# Nanobody substitutions against a DUF2190 protein

The target is a DUF2190 domain-containing protein from Sphingomonadales, and the sequence used may be just one domain of it.

Target sequence: MQKKPILTLSVAAAEALTKNRFVSHDGSQTGAGEKAFGVAPYDVAAGEAAPLDVIGTTLLELGGTVTVGMGLKADASGRAVDHGGAGSLNARALQAGAIGDVVEAILIP

The modelled site spans strands and loops of the target. Its strand residues include Ile6, Leu7, Leu9, Phe37, Ile55, Arg92 and Ile106, and its loop residues include Leu94, Ile108 and Pro109.

Starting nanobody (VHH, 126 residues): EVQLVESGGGLVQPGGSLRLSCAASGRTDDIYFMAWFRQAPGQEREFVAGIIWSNGRRLYADSVRGRFTNSRDNSKNTLYLQMNSLRAEDTAVYYCAALLQSAIESGEVSEDSLYWGQGTLVTVSS

Numbering runs sequentially along each chain and follows no antibody scheme. Nothing here is measured: all structures and effects are computed. Each variant is compared with the reference, the best design so far.

## CDR3 and the target strands

The first variant carries p.Gly107Leu in CDR3. The starting nanobody has no reliable docked position, so the glycine has no assignable contacts. What the substitution produces is far tighter predicted binding, and this variant becomes the reference. The leucine rests against target Arg92, Leu94 and Ile106, probably supplying a hydrophobic anchor that glycine cannot.

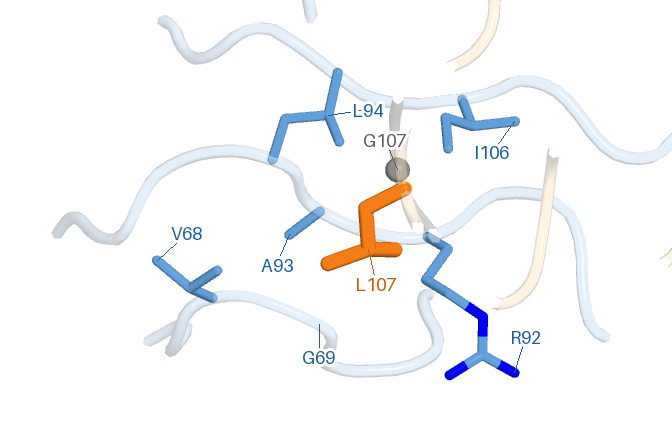
Binder p.Gly107Leu, with the old binder laid onto the new pose, is shown with the old residue gray, the new one orange and target residues, including Arg92, Leu94 and Ile106, blue. These views use one predicted model apiece and draw its polar contacts as dashes; the text follows the consensus of the predictions, so the two can differ.

The substitution p.Leu114Val shortens a CDR3 leucine that grazes target Ile6. It is expected to lower affinity and is not kept. Valine also grazes Ile6, and binder Ile52 gains contact with target Pro109, so the contacts do not explain the loss.

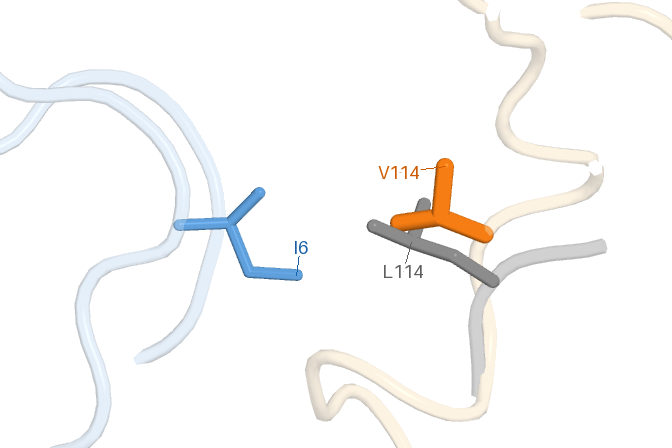
Binder p.Leu114Val is shown beside target Ile6.

Next, p.Glu108Asp shortens a CDR3 glutamate in marginal contact with target Ile106. The model says this strengthens the interface, and the substitution joins p.Gly107Leu in the reference. Aspartate makes no persistent target contact. The shorter side chain may help by keeping its charge away from a hydrophobic surface.

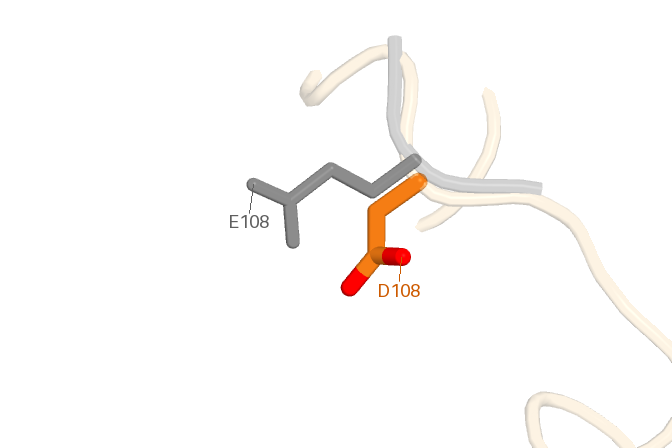
Binder p.Glu108Asp is shown with no target residue near enough to draw.

In p.Leu114Phe, an aromatic ring replaces the leucine that brushes target Ile6. With the reference as the baseline, predicted affinity falls sharply, and leucine stays. The nanobody can no longer be placed reliably, perhaps because the ring is too bulky here.

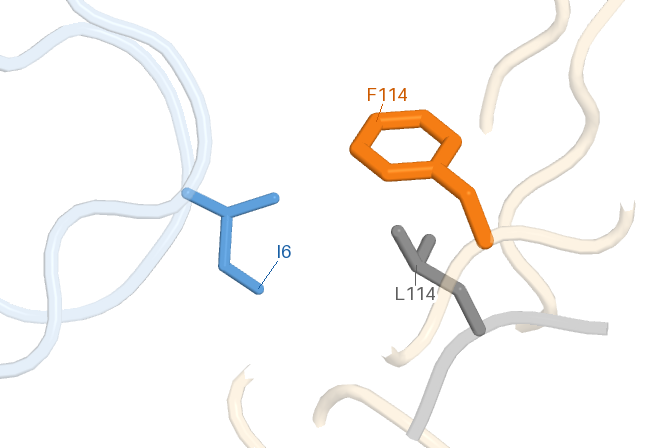
Binder p.Leu114Phe is shown beside target Ile6.

The substitution p.Leu114Asn puts a polar amide at the same light contact with target Ile6. This variant is predicted to underperform the reference by a wide margin and is dropped. No dependable binding arrangement emerges. Asparagine is roughly leucine-shaped, which suggests that nonpolar character matters as well as fit.

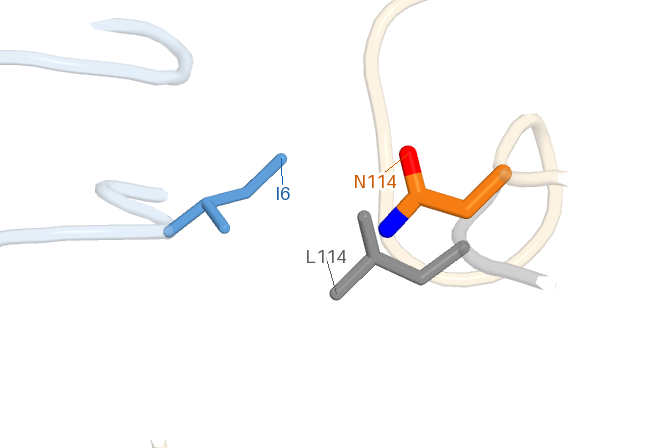
Binder p.Leu114Asn appears with target Ile6.

At the start of CDR3, p.Leu99Tyr replaces a leucine that just reaches target Ile55. For predicted binding it is detrimental, and the reference stands. Tyrosine sits more fully against Ile55, and binder Val109 gains contact with target Thr57. These gains leave the decline unexplained, though accommodating a larger, more polar side chain may carry a cost.

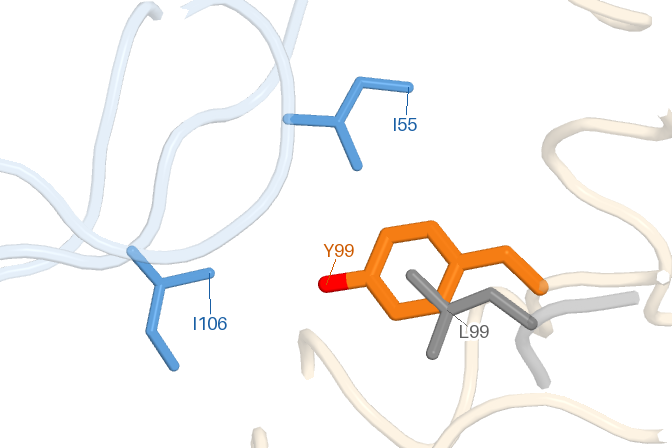
Binder p.Leu99Tyr appears with target Ile55 and Ile106.

With p.Leu99Thr, the leucine skimming target Ile55 becomes small and polar. What this produces is much weaker modelled binding, so leucine is retained. The model finds no convincing placement for the variant. Together with the tyrosine result, this suggests a preference for a medium-sized aliphatic side chain.

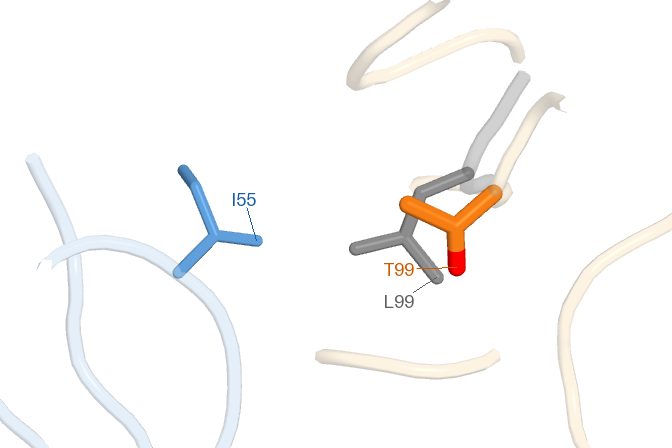
Binder p.Leu99Thr is shown beside target Ile55.

The substitution p.Leu114Val returns, now in a binder carrying Asp108, and again replaces the leucine grazing target Ile6. It is expected to lower affinity here too and is discarded. Valine now lies snugly against Ile6, so lost contact is an unlikely cause. Its branching next to the backbone may suit the loop less well.

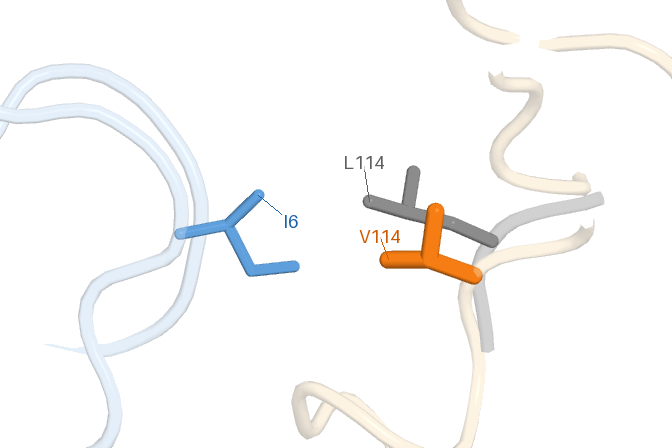
Binder p.Leu114Val appears with target Ile6.

The reversion p.Leu107Gly removes a side chain that, in the current reference, lies against target Gly69, Leu94 and Ile106. The model says this greatly weakens the interface, and leucine stays. The nanobody loses its defined position even with Asp108 present, supporting the idea that the leucine is an anchor.

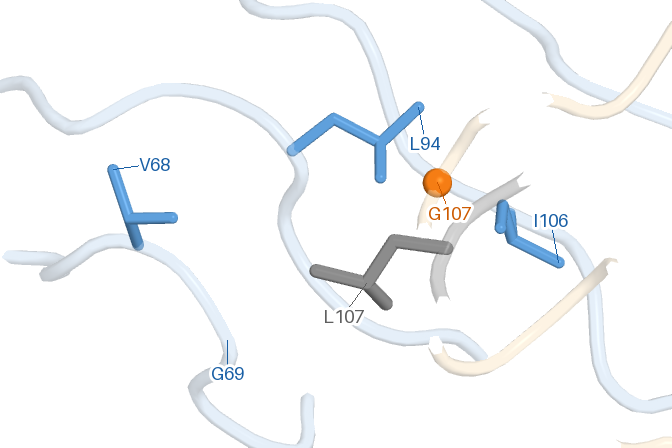
Binder p.Leu107Gly is shown with target Val68, Gly69, Leu94 and Ile106.

## CDR2 at target Leu9 and Phe37

In CDR2, p.Leu59Val trims a leucine seated on target Leu9 and Phe37. Relative to the reference, computed affinity drops steeply, and the variant is set aside. No reliable complex is predicted. Valine is also hydrophobic, so the likely problem is its shorter reach or different branching.

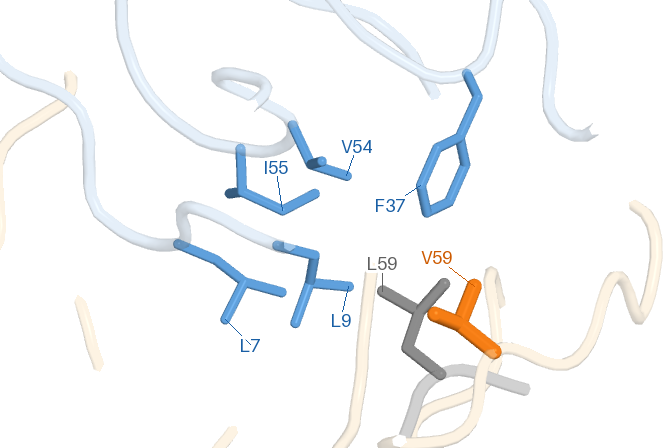
Binder p.Leu59Val is shown with target Leu7, Leu9, Phe37, Val54 and Ile55.

## CDR3 near target Lys4, Ile6 and Ile106

The substitution p.Ser110Val replaces a CDR3 serine in faint contact with target Lys4 and Ile6. The variant is predicted to fall far short of the reference and is not kept. It has no trustworthy docked position, possibly because a branched, nonpolar residue disturbs the loop.

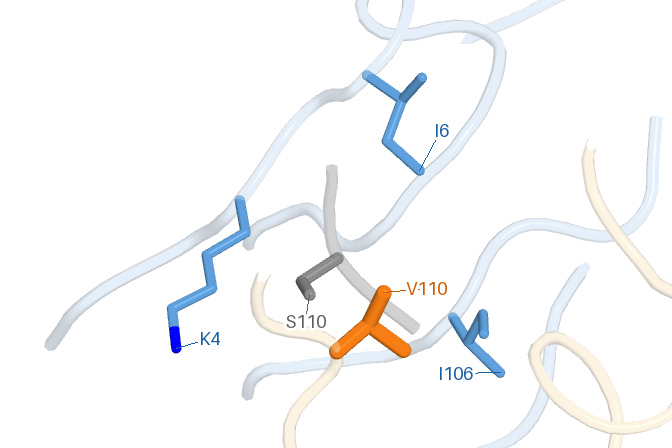
Binder p.Ser110Val appears with target Lys4, Ile6 and Ile106.

With p.Ser110Met, the same serine beside target Lys4 and Ile6 gives way to a long, flexible side chain. For predicted binding this is strongly detrimental, and serine remains. Placement is again uncertain. Since branched and unbranched replacements both fare badly, serine's small size or its hydroxyl probably matters.

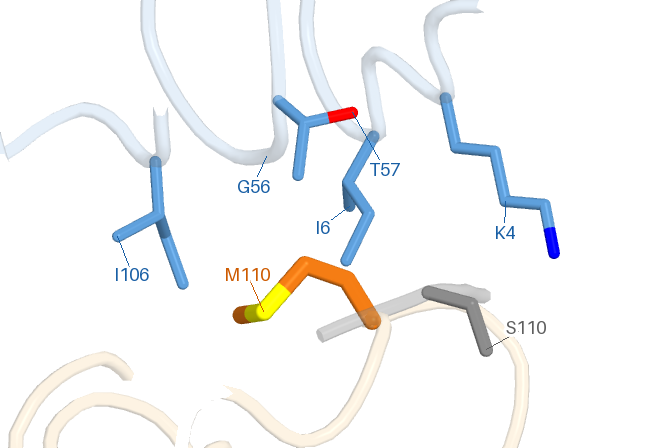
Binder p.Ser110Met appears with target Lys4, Ile6, Gly56, Thr57 and Ile106.

The substitution p.Leu107Asp puts a negative charge where leucine meets target Gly69, Leu94 and Ile106. The result is far weaker predicted binding, and the reference is unchanged. In place of those contacts, the aspartate residue has a backbone hydrogen bond to target Lys4. That bond apparently cannot make up for the lost hydrophobic packing.

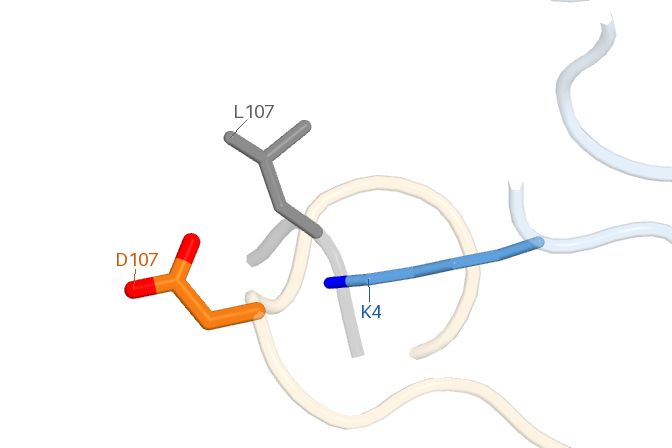
Binder p.Leu107Asp is shown near target Lys4, with the old binder laid onto the new pose.

## CDR1 at target Ile55 and Pro109

In CDR1, p.Phe33Tyr adds a hydroxyl to a ring resting on target Ile55. It is expected to lower affinity severely and is not carried forward. Tyrosine still rests on Ile55, so the contacts offer no explanation. One possibility is that the hydroxyl is buried without a hydrogen-bond partner.

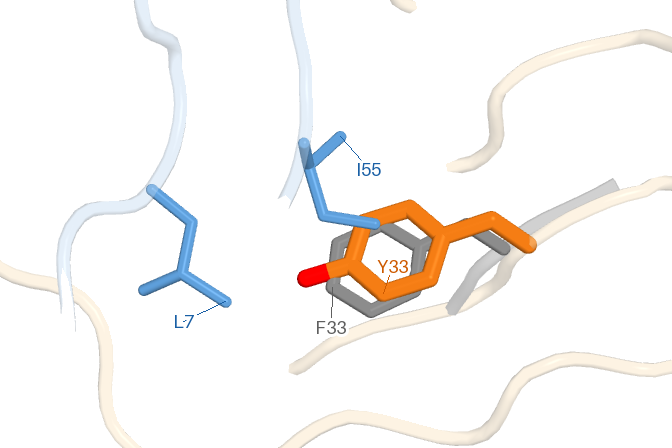
Binder p.Phe33Tyr is shown with target Leu7 and Ile55.

Next door, p.Tyr32Val replaces a tyrosine that only brushes target Ile108 and Pro109. The model says this greatly strengthens the interface, and the variant becomes the reference, retaining Leu107 and Asp108. Valine fits against target Pro109, while binder Leu114 settles onto target Ile6. The compact side chain may let the whole nanobody seat more closely.

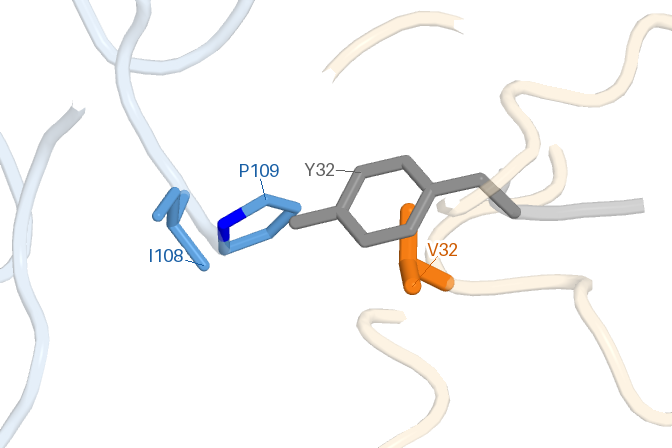
Binder p.Tyr32Val is shown with target Ile108 and Pro109.

## CDR3 at target Arg92 and Ile106

The substitution p.Ile104Thr changes a CDR3 isoleucine lying across target Arg92, Ile106 and Ile108. With the updated reference as the baseline, predicted affinity is much lower, and isoleucine stays. The nanobody shifts, leaving threonine only glancing contacts with target Arg92 and Ile106 through Pro109. Binder Arg57 loses its packing against target Phe37, as does binder Leu107 against target Gly69 and Arg92. The isoleucine's nonpolar bulk seems to hold the wider interface in register.

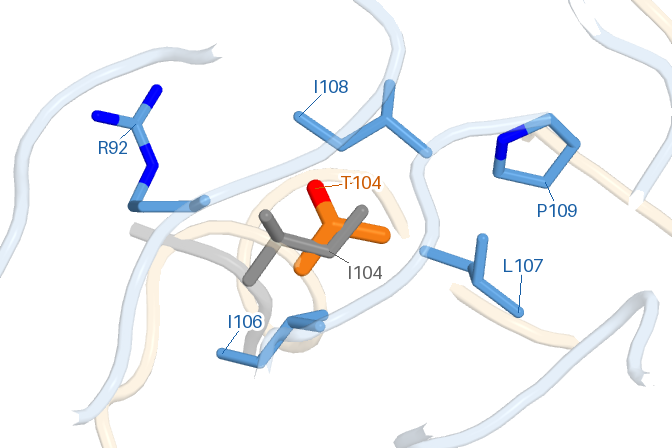
Binder p.Ile104Thr appears with target Arg92, Ile106, Leu107, Ile108 and Pro109.

The substitution p.Leu107Val shortens the leucine that now contacts target Gly69, Arg92, Leu94 and Ile106. This variant is predicted to underperform the reference greatly and is dropped. Valine keeps only the Leu94 contact, and binder Val32, Arg57 and Val109 lose their packing against target Pro109, Phe37 and Gly56, respectively. Taken with glycine and aspartate, this suggests that the position needs both hydrophobicity and reach.

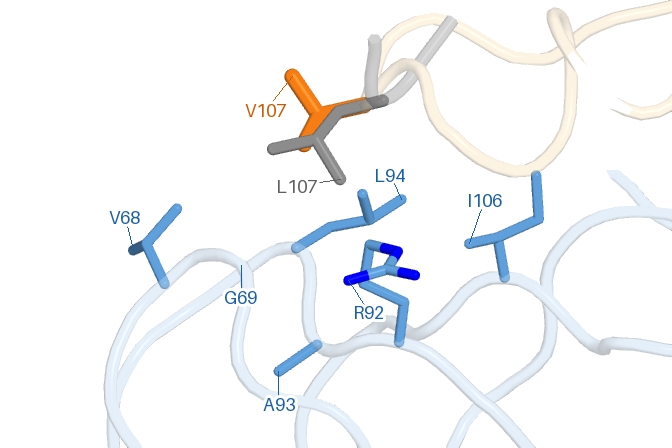
Binder p.Leu107Val appears with target residues including Gly69, Arg92, Leu94 and Ile106.

## The whole interface

The best design combines p.Tyr32Val, p.Gly107Leu and p.Glu108Asp. It is predicted to bind far better than the starting nanobody, and its interface is modelled with confidence.

Final sequence: EVQLVESGGGLVQPGGSLRLSCAASGRTDDIVFMAWFRQAPGQEREFVAGIIWSNGRRLYADSVRGRFTNSRDNSKNTLYLQMNSLRAEDTAVYYCAALLQSAIESLDVSEDSLYWGQGTLVTVSS

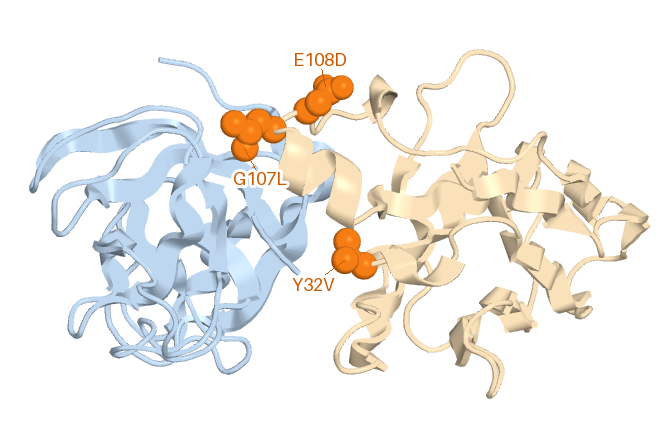
The final complex is shown with the target pale blue, the binder pale orange and the side chains that differ from the start as orange spheres.

The predictions favor a largely hydrophobic binding surface with closely fitted side chains. In CDR3, Ile104 and Leu107 cover the patch around target Arg92 and Ile106, Val109 meets target Gly56 and Ile106, and Leu114 meets target Ile6. Binder Val32 and Ile52 sit on target Pro109, and binder Phe33 on target Ile55. Framework Phe47 and CDR2 Arg57 and Leu59 together cover target Leu7, Leu9, His25 and Phe37. Binder positions 47, 52, 57 and 109 are never varied, so their preferences are unknown.

Among the binder residues compared, the model favors leucine at 59, 99, 107 and 114, isoleucine at 104, compact valine at 32 and a ring without a hydroxyl at 33. It prefers short polar residues at two positions with little or no target contact: aspartate at 108 and serine at 110. The predictions argue against shortening the aliphatic contacts or making them polar, placing aromatic rings at 99 or 114, and putting a larger hydrophobic residue at 110.